# Minibinder design against a Bacillales rubrerythrin

An arginine stands in the middle of a helical face of this rubrerythrin from Bacillales, with a leucine one helical turn away. The target chain shown may be a single domain of the protein, and the binder has 72 residues. All structures and binding effects here come from computation, and none is an experimental measurement.

Target sequence: MYMYVNQSQGFANYQTNPQIAVMLIKEAMGDEKNDAMFYQYLISHAPDEEDRRVIQSVRNDELKHHNMFKTIYYHLTGHYPTTEEHSSFTPPRNYPDGLRRAIFGESGAVELYRRIWFAVPTEIYKNMVFEIMTDEQKHAARYNYLYAKTR

Starting binder: DEDFELFEGGPDFMDYADEAKDRGEISEDIVNEIESVLFDFSLSDEEIFDILKNDPDLRDVFEAFLEAAREQ

Co-folded model of the target and the binder:
């Protein structure tokens, strides 16, 4: 918010801006806190092996995405991101509620990652962010499939 | 450390742990503990590596992963 006070409107939001990319990547990496407890909840409550394997695959993609963002951050700044404090975990009410939370979380993340995609300066980084962004769309679709099975 | 480079921040080990659990070599509780360590993004890769290498519950499966990775 304060960071946008002095930016012009129009095309600025669609232009390469390494300083904006760095800030948004750090935000994306910080938003992944508590993911482990969330995945543990879903996996432990999954009713069958199909659900469990889908959730495990999404979890493993998340670790890969974290490393990819960390790599881009390092190449843009010369540093790894600073350590941030942990936030607390609030369990879902039940397994379908957890799947619903995952659907909205994954689809919401696409919007942040799209802003990163606009901002990163090189084709390689854009391709890496594109992979991350389209994986989040894939994950939302898979969670929606699992949610439909609970009905 | 060559083992640290094989670790590559954890994704391959997370896959390995899932497969080890499917083979009956480790419990789900151990997989959950590994996941919690790898997802602690307040820790550096070096700190995570040291925890995995030294934790009495995790070090055996982590060493098995490193041995498998060295042979590739």
């Amino acid at each position: 918010m304060y960071m946008y006070v002095n930016q012009s409107q129009g095309f600025a939001n669609y232009q390469t801006n390494p300083q904006i990319a760095v800030m948004l990547i750090k935000e994306a990496m910080g938003d992944e806190k508590n993911d482990a407890m969330f995945y543990q909840y879903l996996i432990s409550h999954a009713p069958d092996e199909e659900d469990r394997r889908v959730i495990q695959s999404v979890r493993n993609d998340e670790l890969k995405h974290h490393n990819m963002f960390k790599t881009i951050y390092y190449h843009l700044t010369g540093h790894y991101p600073t350590t941030e404090e942990h936030s607390s975990f609030t369990p879902p009410r039940n397994y379908p509620d957890g799947l619903r939370r995952a659907i909205f979380g994954e689809s919401g993340a696409v919007e942040l990652y799209r802003r990163i995609w606009f901002a990163v300066p090189t084709e390689i980084y854009k391709n890496m962010v594109f992979e991350i962004m389209t994986d989040e769309q894939k994950h939302a679709a898979r969670y929606n499939y699992l949610y439909a099975k609970t009905r | 450390d060559e083992d640290f480079e094989l670790f590559e921040g954890g994704p391959d080990f997370m896959d390995y742990a899932d497969e080890a659990k499917d083979r009956g070599e480790i419990s789900e509780d151990i997989v959950n503990e590994i996941e919690s360590v790898l997802f602690d993004f307040s820790l550096s890769d070096e700190e995570i590596f040291d925890i995995l290498k030294n934790d009495p519950d995790l070090r055996d499966v982590f060493e098995a992963f490193l041995e498998a990775a060295r042979e590739q």

In the starting model, binder helices 2 and 3 lie over the target's Arg59 and Leu63, and the loop after helix 3 reaches toward its His66. Each variant carries edits to the binder and is compared with the template, the best design up to that point.

## Helices 2 and 3 around the target's Gln40 and Arg59

For the E35L and S36E variant, the interface is predicted to bind better. The binder's Glu35 forms a salt bridge with the target's Arg59, whereas Leu35 packs against that arginine and Gln40. Binder position 36 trades a hydrogen bond to Gln40 for a salt bridge with the target's Lys33. The pose also shifts, so neither edit can be credited alone. Both enter the template.

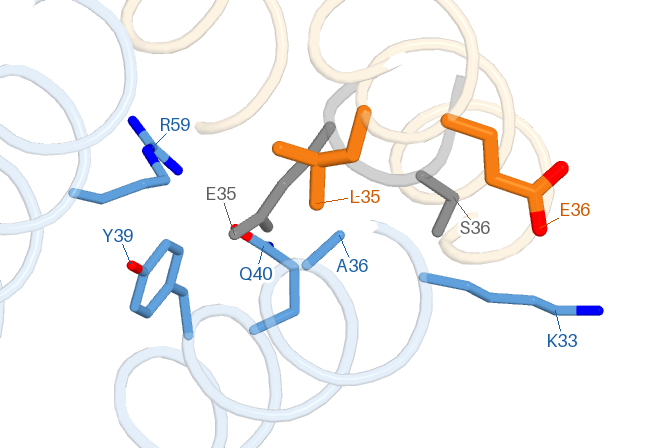
E35L and S36E near the target's Lys33, Gln40 and Arg59, with old side chains gray, new ones orange and target residues blue. Only one of the repeated predictions is pictured each time, with dashes for its possible hydrogen bonds; the description keeps to bonds found in a majority of the models.

Between the template and the D22E and E36R variant, the better predicted binder is the template. Binder Glu22 keeps the salt bridge that Asp22 makes with the target's Arg52. Binder Arg36 finds no lasting partner, plausibly because a positive side chain cannot replace glutamate opposite the target's Lys33.

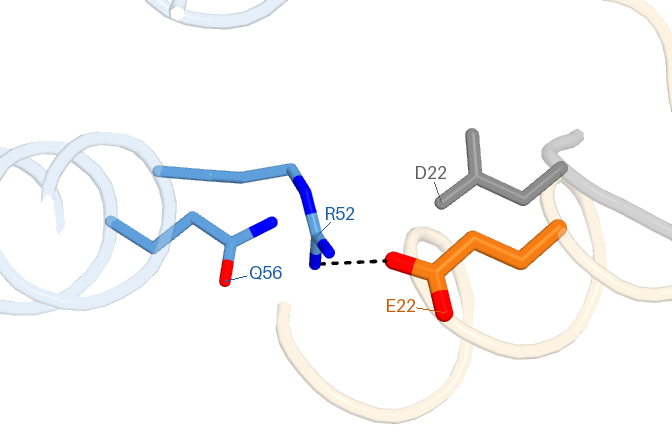
D22E beside the target's Arg52 and Gln56.

The N32H and E36M variant is probably a worse binder, according to the prediction. Binder Asn32 only grazes the target's Met37 and Gln40, while His32 packs on both and hydrogen-bonds to Gln40. Binder Met36 lies against the target's Lys33 but cannot pair with its charge. Losing that salt bridge may outweigh the added packing.

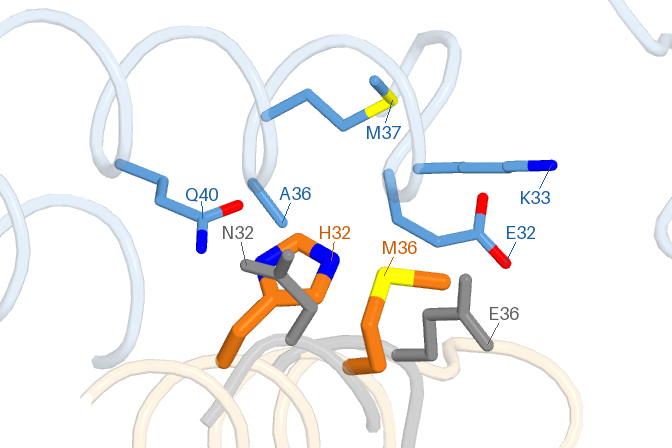
N32H and E36M near the target's Lys33, Ala36, Met37 and Gln40.

D15I with L35I leaves the design a weaker binder in the model. Binder Ile15 cannot make the aspartate's hydrogen bond to the target's Asn60. Binder Ile35 still touches the target's Gln40 but no longer packs on Arg59. Either loss could be responsible.

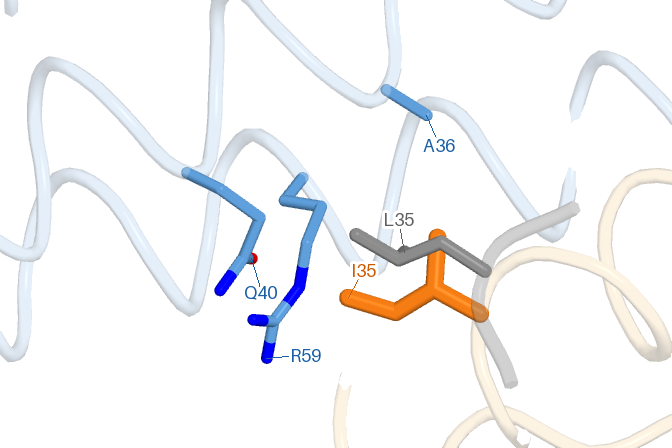
L35I with the target's Ala36, Gln40 and Arg59.

## The patch at the target's Leu63 and Arg59

The L38Q variant's predicted grip is far looser than the template's. Binder Leu38 rests against the target's Leu63, and with glutamine there the model finds no reliable placement for the binder. This is a lone edit, so the likely reading is that the patch needs a nonpolar partner and tolerates an amide poorly.

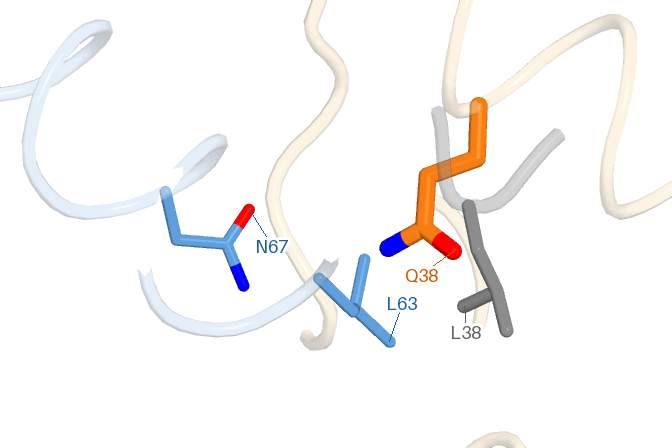
L38Q laid onto the template's pose, near the target's Leu63 and Asn67.

The computed outcome of M14K with L35Y is a large loss of binding. In the template, binder Met14 and Leu35 both pack against the target's Arg59, but the variant has no dependable pose. Lysine would bring a like charge to the arginine and tyrosine would add bulk, and the two effects cannot be separated.

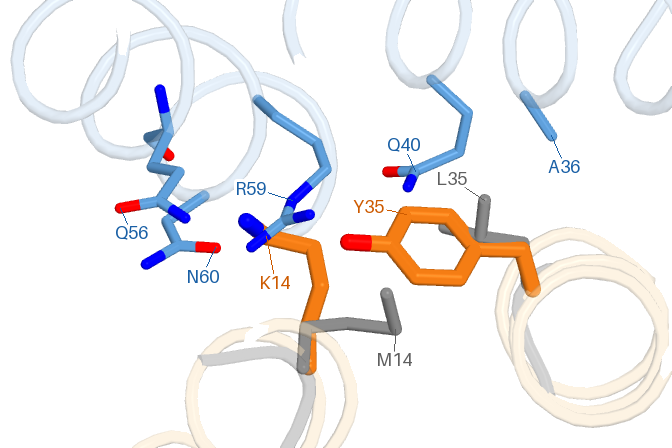
L35Y and M14K laid onto the template's pose, around the target's Gln40, Arg59 and Asn60.

## The binder's loop and its neighboring helices

For the F41E variant, the modelled interface binds better. Binder Phe41, in the loop after helix 3, touches the target's Met29, His66, Pro81, Thr82 and Thr83. Glutamate keeps only the packing on Met29 and Pro81 and forms no salt bridge, so the contacts do not explain the gain. F41E joins the template.

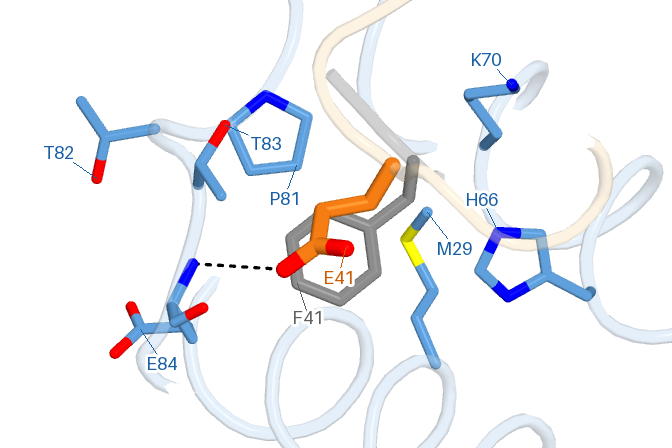
F41E among the target's Met29, His66, Lys70 and Pro81.

Of the template and the E28R and S44T variant, neither is predicted to be the better binder. Binder residue 28 only brushes the target's Ser44 with either charge, and binder Thr44 packs on the target's Tyr80 as serine does. These peripheral positions seem tolerant, and the template stays as it is.

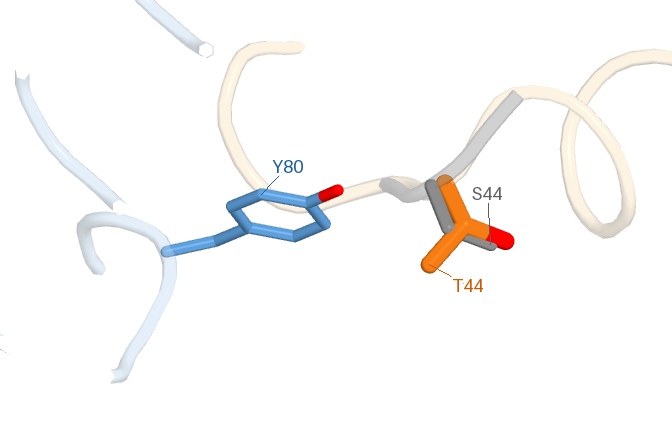
S44T beside the target's Tyr80.

The prediction marks E19K with E41D as probably a much worse binder. Binder Lys19 loses the glutamate's faint contact with the target's Arg52. Binder Asp41 keeps the loop's packing and adds a hydrogen bond to the target's His66. Meanwhile binder Asp15 lets go of the target's Arg59 and Asn60, so the cost may lie along helix 2.

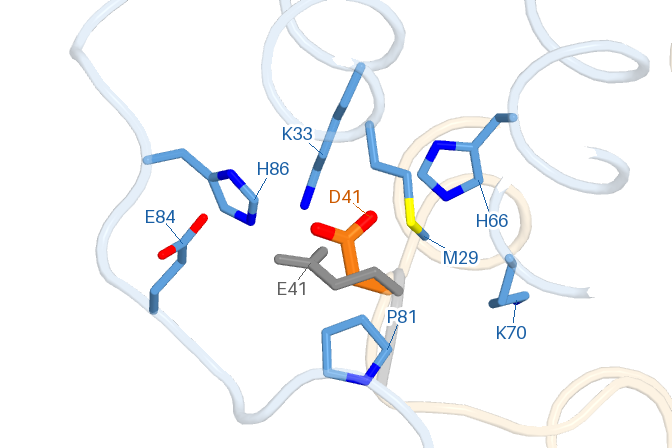
E41D near the target's Met29, His66 and Pro81.

L35W leaves the design a far weaker predicted binder. In the current template, binder Leu35 sits against the target's Met37 and Gln40, while tryptophan lies on the target's Ala36 and Arg59. The salt bridge from binder Glu36 to the target's Lys33 disappears, as does the hydrogen bond from binder Asp18 to Gln40. The large ring probably disturbs the fit of its neighbors.

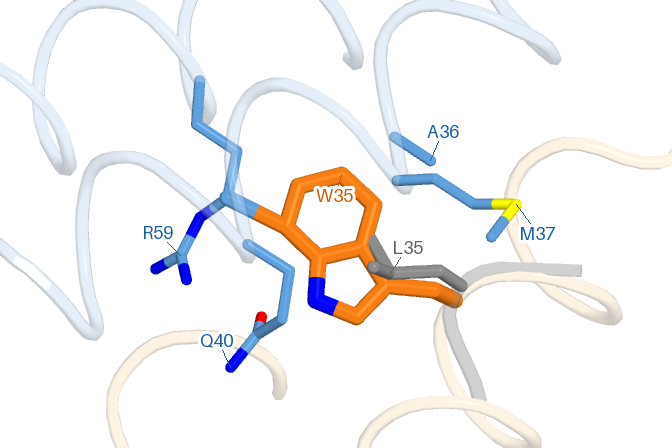
L35W among the target's Ala36, Met37, Gln40 and Arg59.

The D22E and V31M variant's computed grip is no tighter or looser than before. Binder Glu22 touches the target's Arg52 without the salt bridge, and binder Met31 packs on the target's Gln40 as valine does. Binder Met14 gains packing on the target's Asn60 and Leu63, to no net effect. Neither edit is kept from this variant.

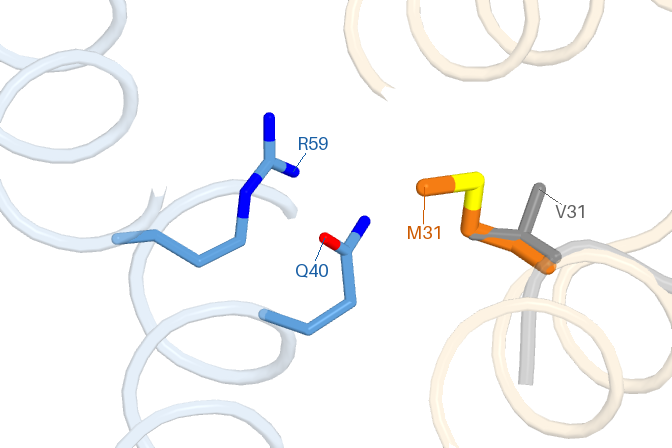
V31M beside the target's Gln40 and Arg59.

The predicted outcome of L35V with E41D is a loss of binding. The smaller binder Val35 keeps contact with the target's Gln40 but exchanges Met37 for Ala36. Binder Asp41 again hydrogen-bonds to the target's His66, but it leaves Pro81 and approaches the like charge of the target's Glu32. Poorer fit and repulsion are both plausible causes.

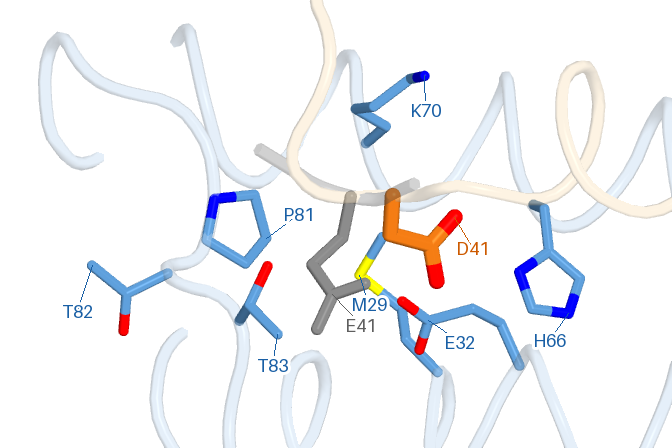
E41D near the target's Met29, Glu32 and His66.

For the D15T and E41L variant, the interface is expected to bind far worse. Binder Thr15 retains the hydrogen bond to the target's Asn60 but lacks the charge for a salt bridge with Arg59, and binder Asp18 loses its hydrogen bonds to the target's Gln40 and Gln56. Binder Leu41 adds packing on the target's His66, which evidently does not rescue the pair.

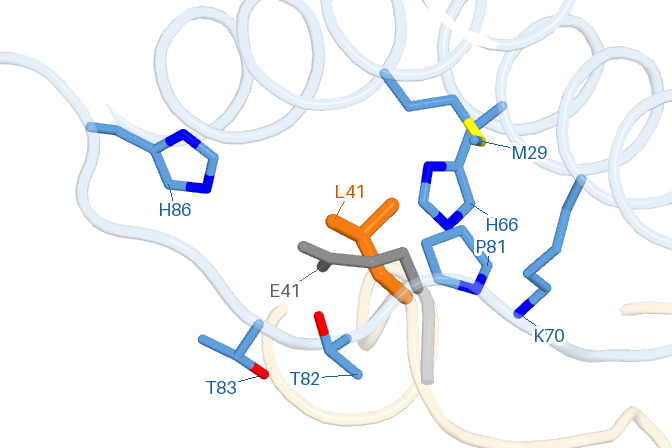
E41L near the target's Met29, His66 and Pro81.

## From the target's Arg59 to its Pro81

Between the template and the M14E and D18W variant, the model favors the template by a wide margin. Binder Met14 packs on the target's Arg59, while binder Asp18 pairs with its charge and hydrogen-bonds to the target's Gln40 and Gln56. The variant cannot be placed with confidence, perhaps because it removes both the nonpolar cover and the established charge partner of the arginine.

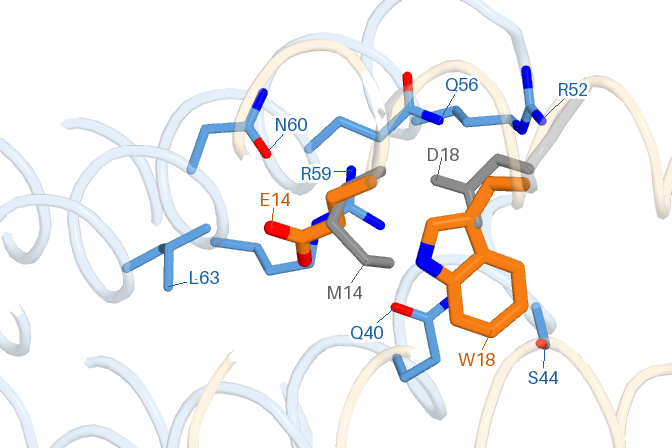
D18W and M14E laid onto the template's pose, around the target's Gln40, Gln56 and Arg59.

L35E with E41S is probably a much worse binder, by the prediction. No trustworthy pose emerges, so the new contacts are unknown. Glutamate replaces the binder leucine that packs on the target's Met37 and Gln40, and serine offers less surface to the target's Met29 and Pro81. Either change could undo the fit.

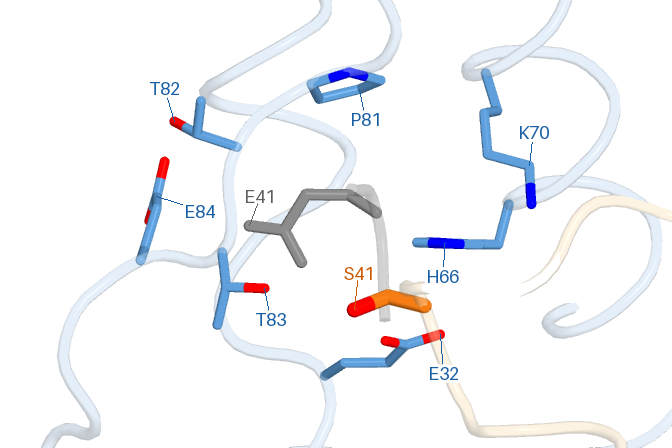
E41S near the target's His66, Lys70 and Pro81.

E41W with L43Y leaves the design a weaker binder in the computation. Binder Trp41 spreads from the target's Met29 and Pro81 onto its Glu32, His66 and Lys70, and binder Tyr43 keeps a backbone hydrogen bond to Lys70. However, binder Leu35 loses the target's Met37 and binder Glu36 loses its salt bridge. A bulkier loop may pull helix 3 out of place.

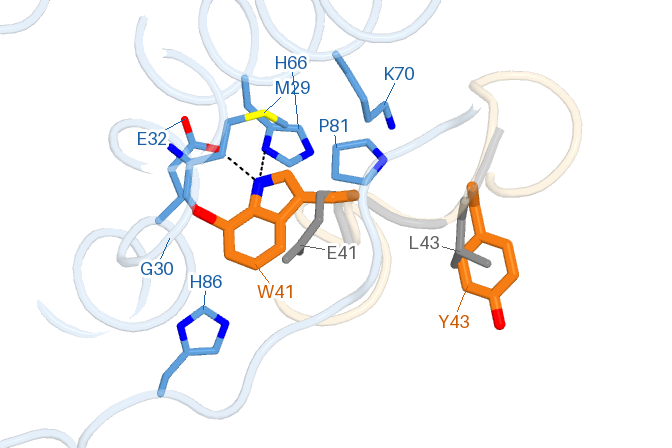
E41W and L43Y near the target's Met29, His66, Lys70 and Pro81.

## The binder helices at the target's Gln40 and Asn60

The E19W and V31Y variant's modelled grip is far looser than before. Binder Trp19 makes no stable contact where glutamate grazes the target's Arg52. Binder Tyr31 keeps the packing on the target's Gln40 and hydrogen-bonds to Arg59, while binder Asp18 loses its bond to Gln40. These modest changes do not account for so large a drop.

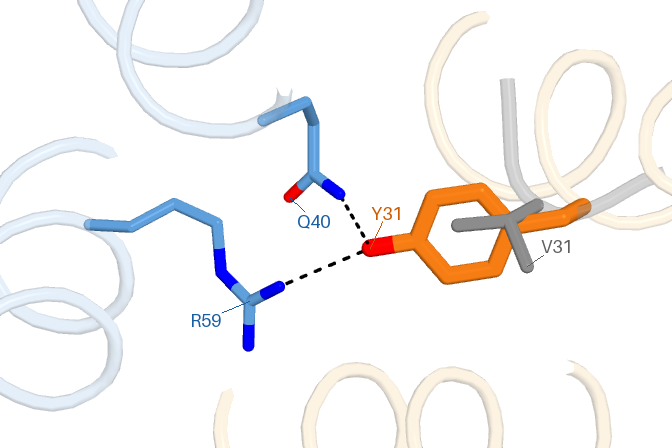
V31Y with the target's Gln40 and Arg59.

The predicted outcome of V31M with N32Y is a gain in binding. Binder Met31 stays on the target's Gln40. Where binder Asn32 hardly reaches the surface, tyrosine packs on the target's Met37 and Gln40 and hydrogen-bonds to the backbone of the target's Met37 and Tyr41. A ring with a polar tip plausibly suits this spot, although N32Y is never tested alone. Both edits are carried forward.

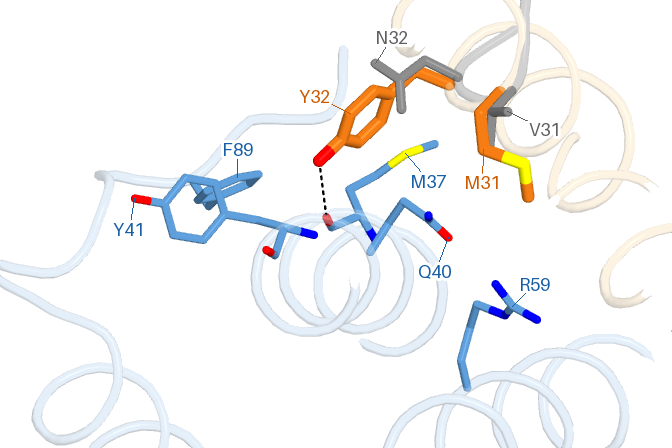
N32Y and V31M near the target's Met37, Gln40 and Tyr41.

For the P11V and M14L variant, the interface is predicted to bind better. Binder Val11 packs on the target's Asn60 and Leu63, which proline only skims in the template. Binder Leu14 gives up methionine's contacts with those residues but stays on the target's Arg59. The pair may share this surface more effectively, even though binder Asp15 loses its salt bridge and Asp18 its hydrogen bonds. Both edits are kept.

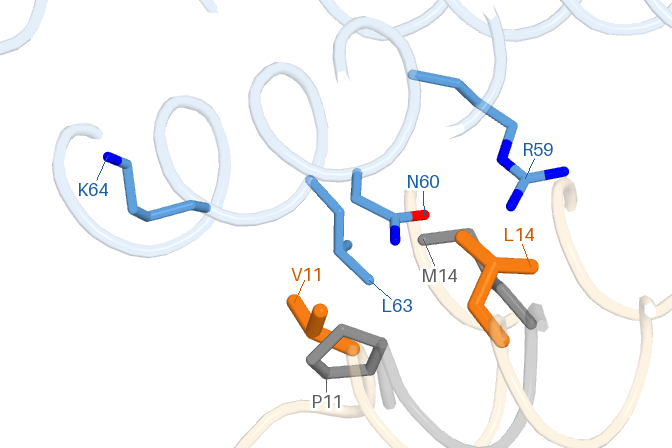
M14L and P11V beside the target's Arg59, Asn60 and Leu63.

## What the target wants from a binder

The best design carries P11V, M14L, V31M, N32Y, E35L, S36E and F41E. Its modelled interface is confident, and it is predicted to bind far better than the starting design.

Final binder: DEDFELFEGGVDFLDYADEAKDRGEISEDIMYEILEVLFDESLSDEEIFDILKNDPDLRDVFEAFLEAAREQ

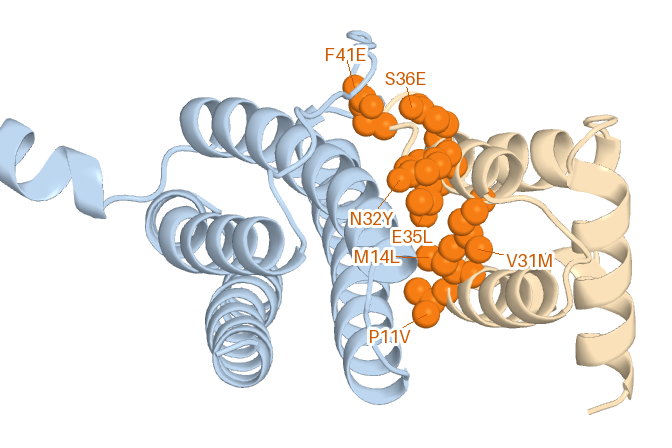
The whole final complex, with the target pale blue, the binder pale orange and side chains that differ from the start shown as orange spheres.

The predictions favor a nonpolar core of moderate size. Binder Leu38 and Val11 cover the target's Leu63, Leu14 lies along its Arg59, and Leu35 meets its Met37 and Gln40, with binder Met31 and Tyr32 alongside. Binder Phe39, never edited, packs between the target's Ala36, Leu63 and His66.

Around that core, the predictions favor acidic side chains. Binder Asp18, Asp22 and Glu36 pair with the target's Arg59, Arg52 and Lys33 respectively, and binder Asp15 hydrogen-bonds to its Asn60. In the binder's loop, glutamate is the preferred residue at position 41, for reasons the contacts leave open.

The clearest things to avoid are glutamine at binder position 38 and tryptophan at 35. Paired edits also argue, less directly, against a charge at binder position 14 and against replacing Asp15, Asp18, Glu19, Leu35 or Glu36. Extra contacts from a bulky side chain are no assurance of better predicted binding, especially when neighboring residues lose theirs.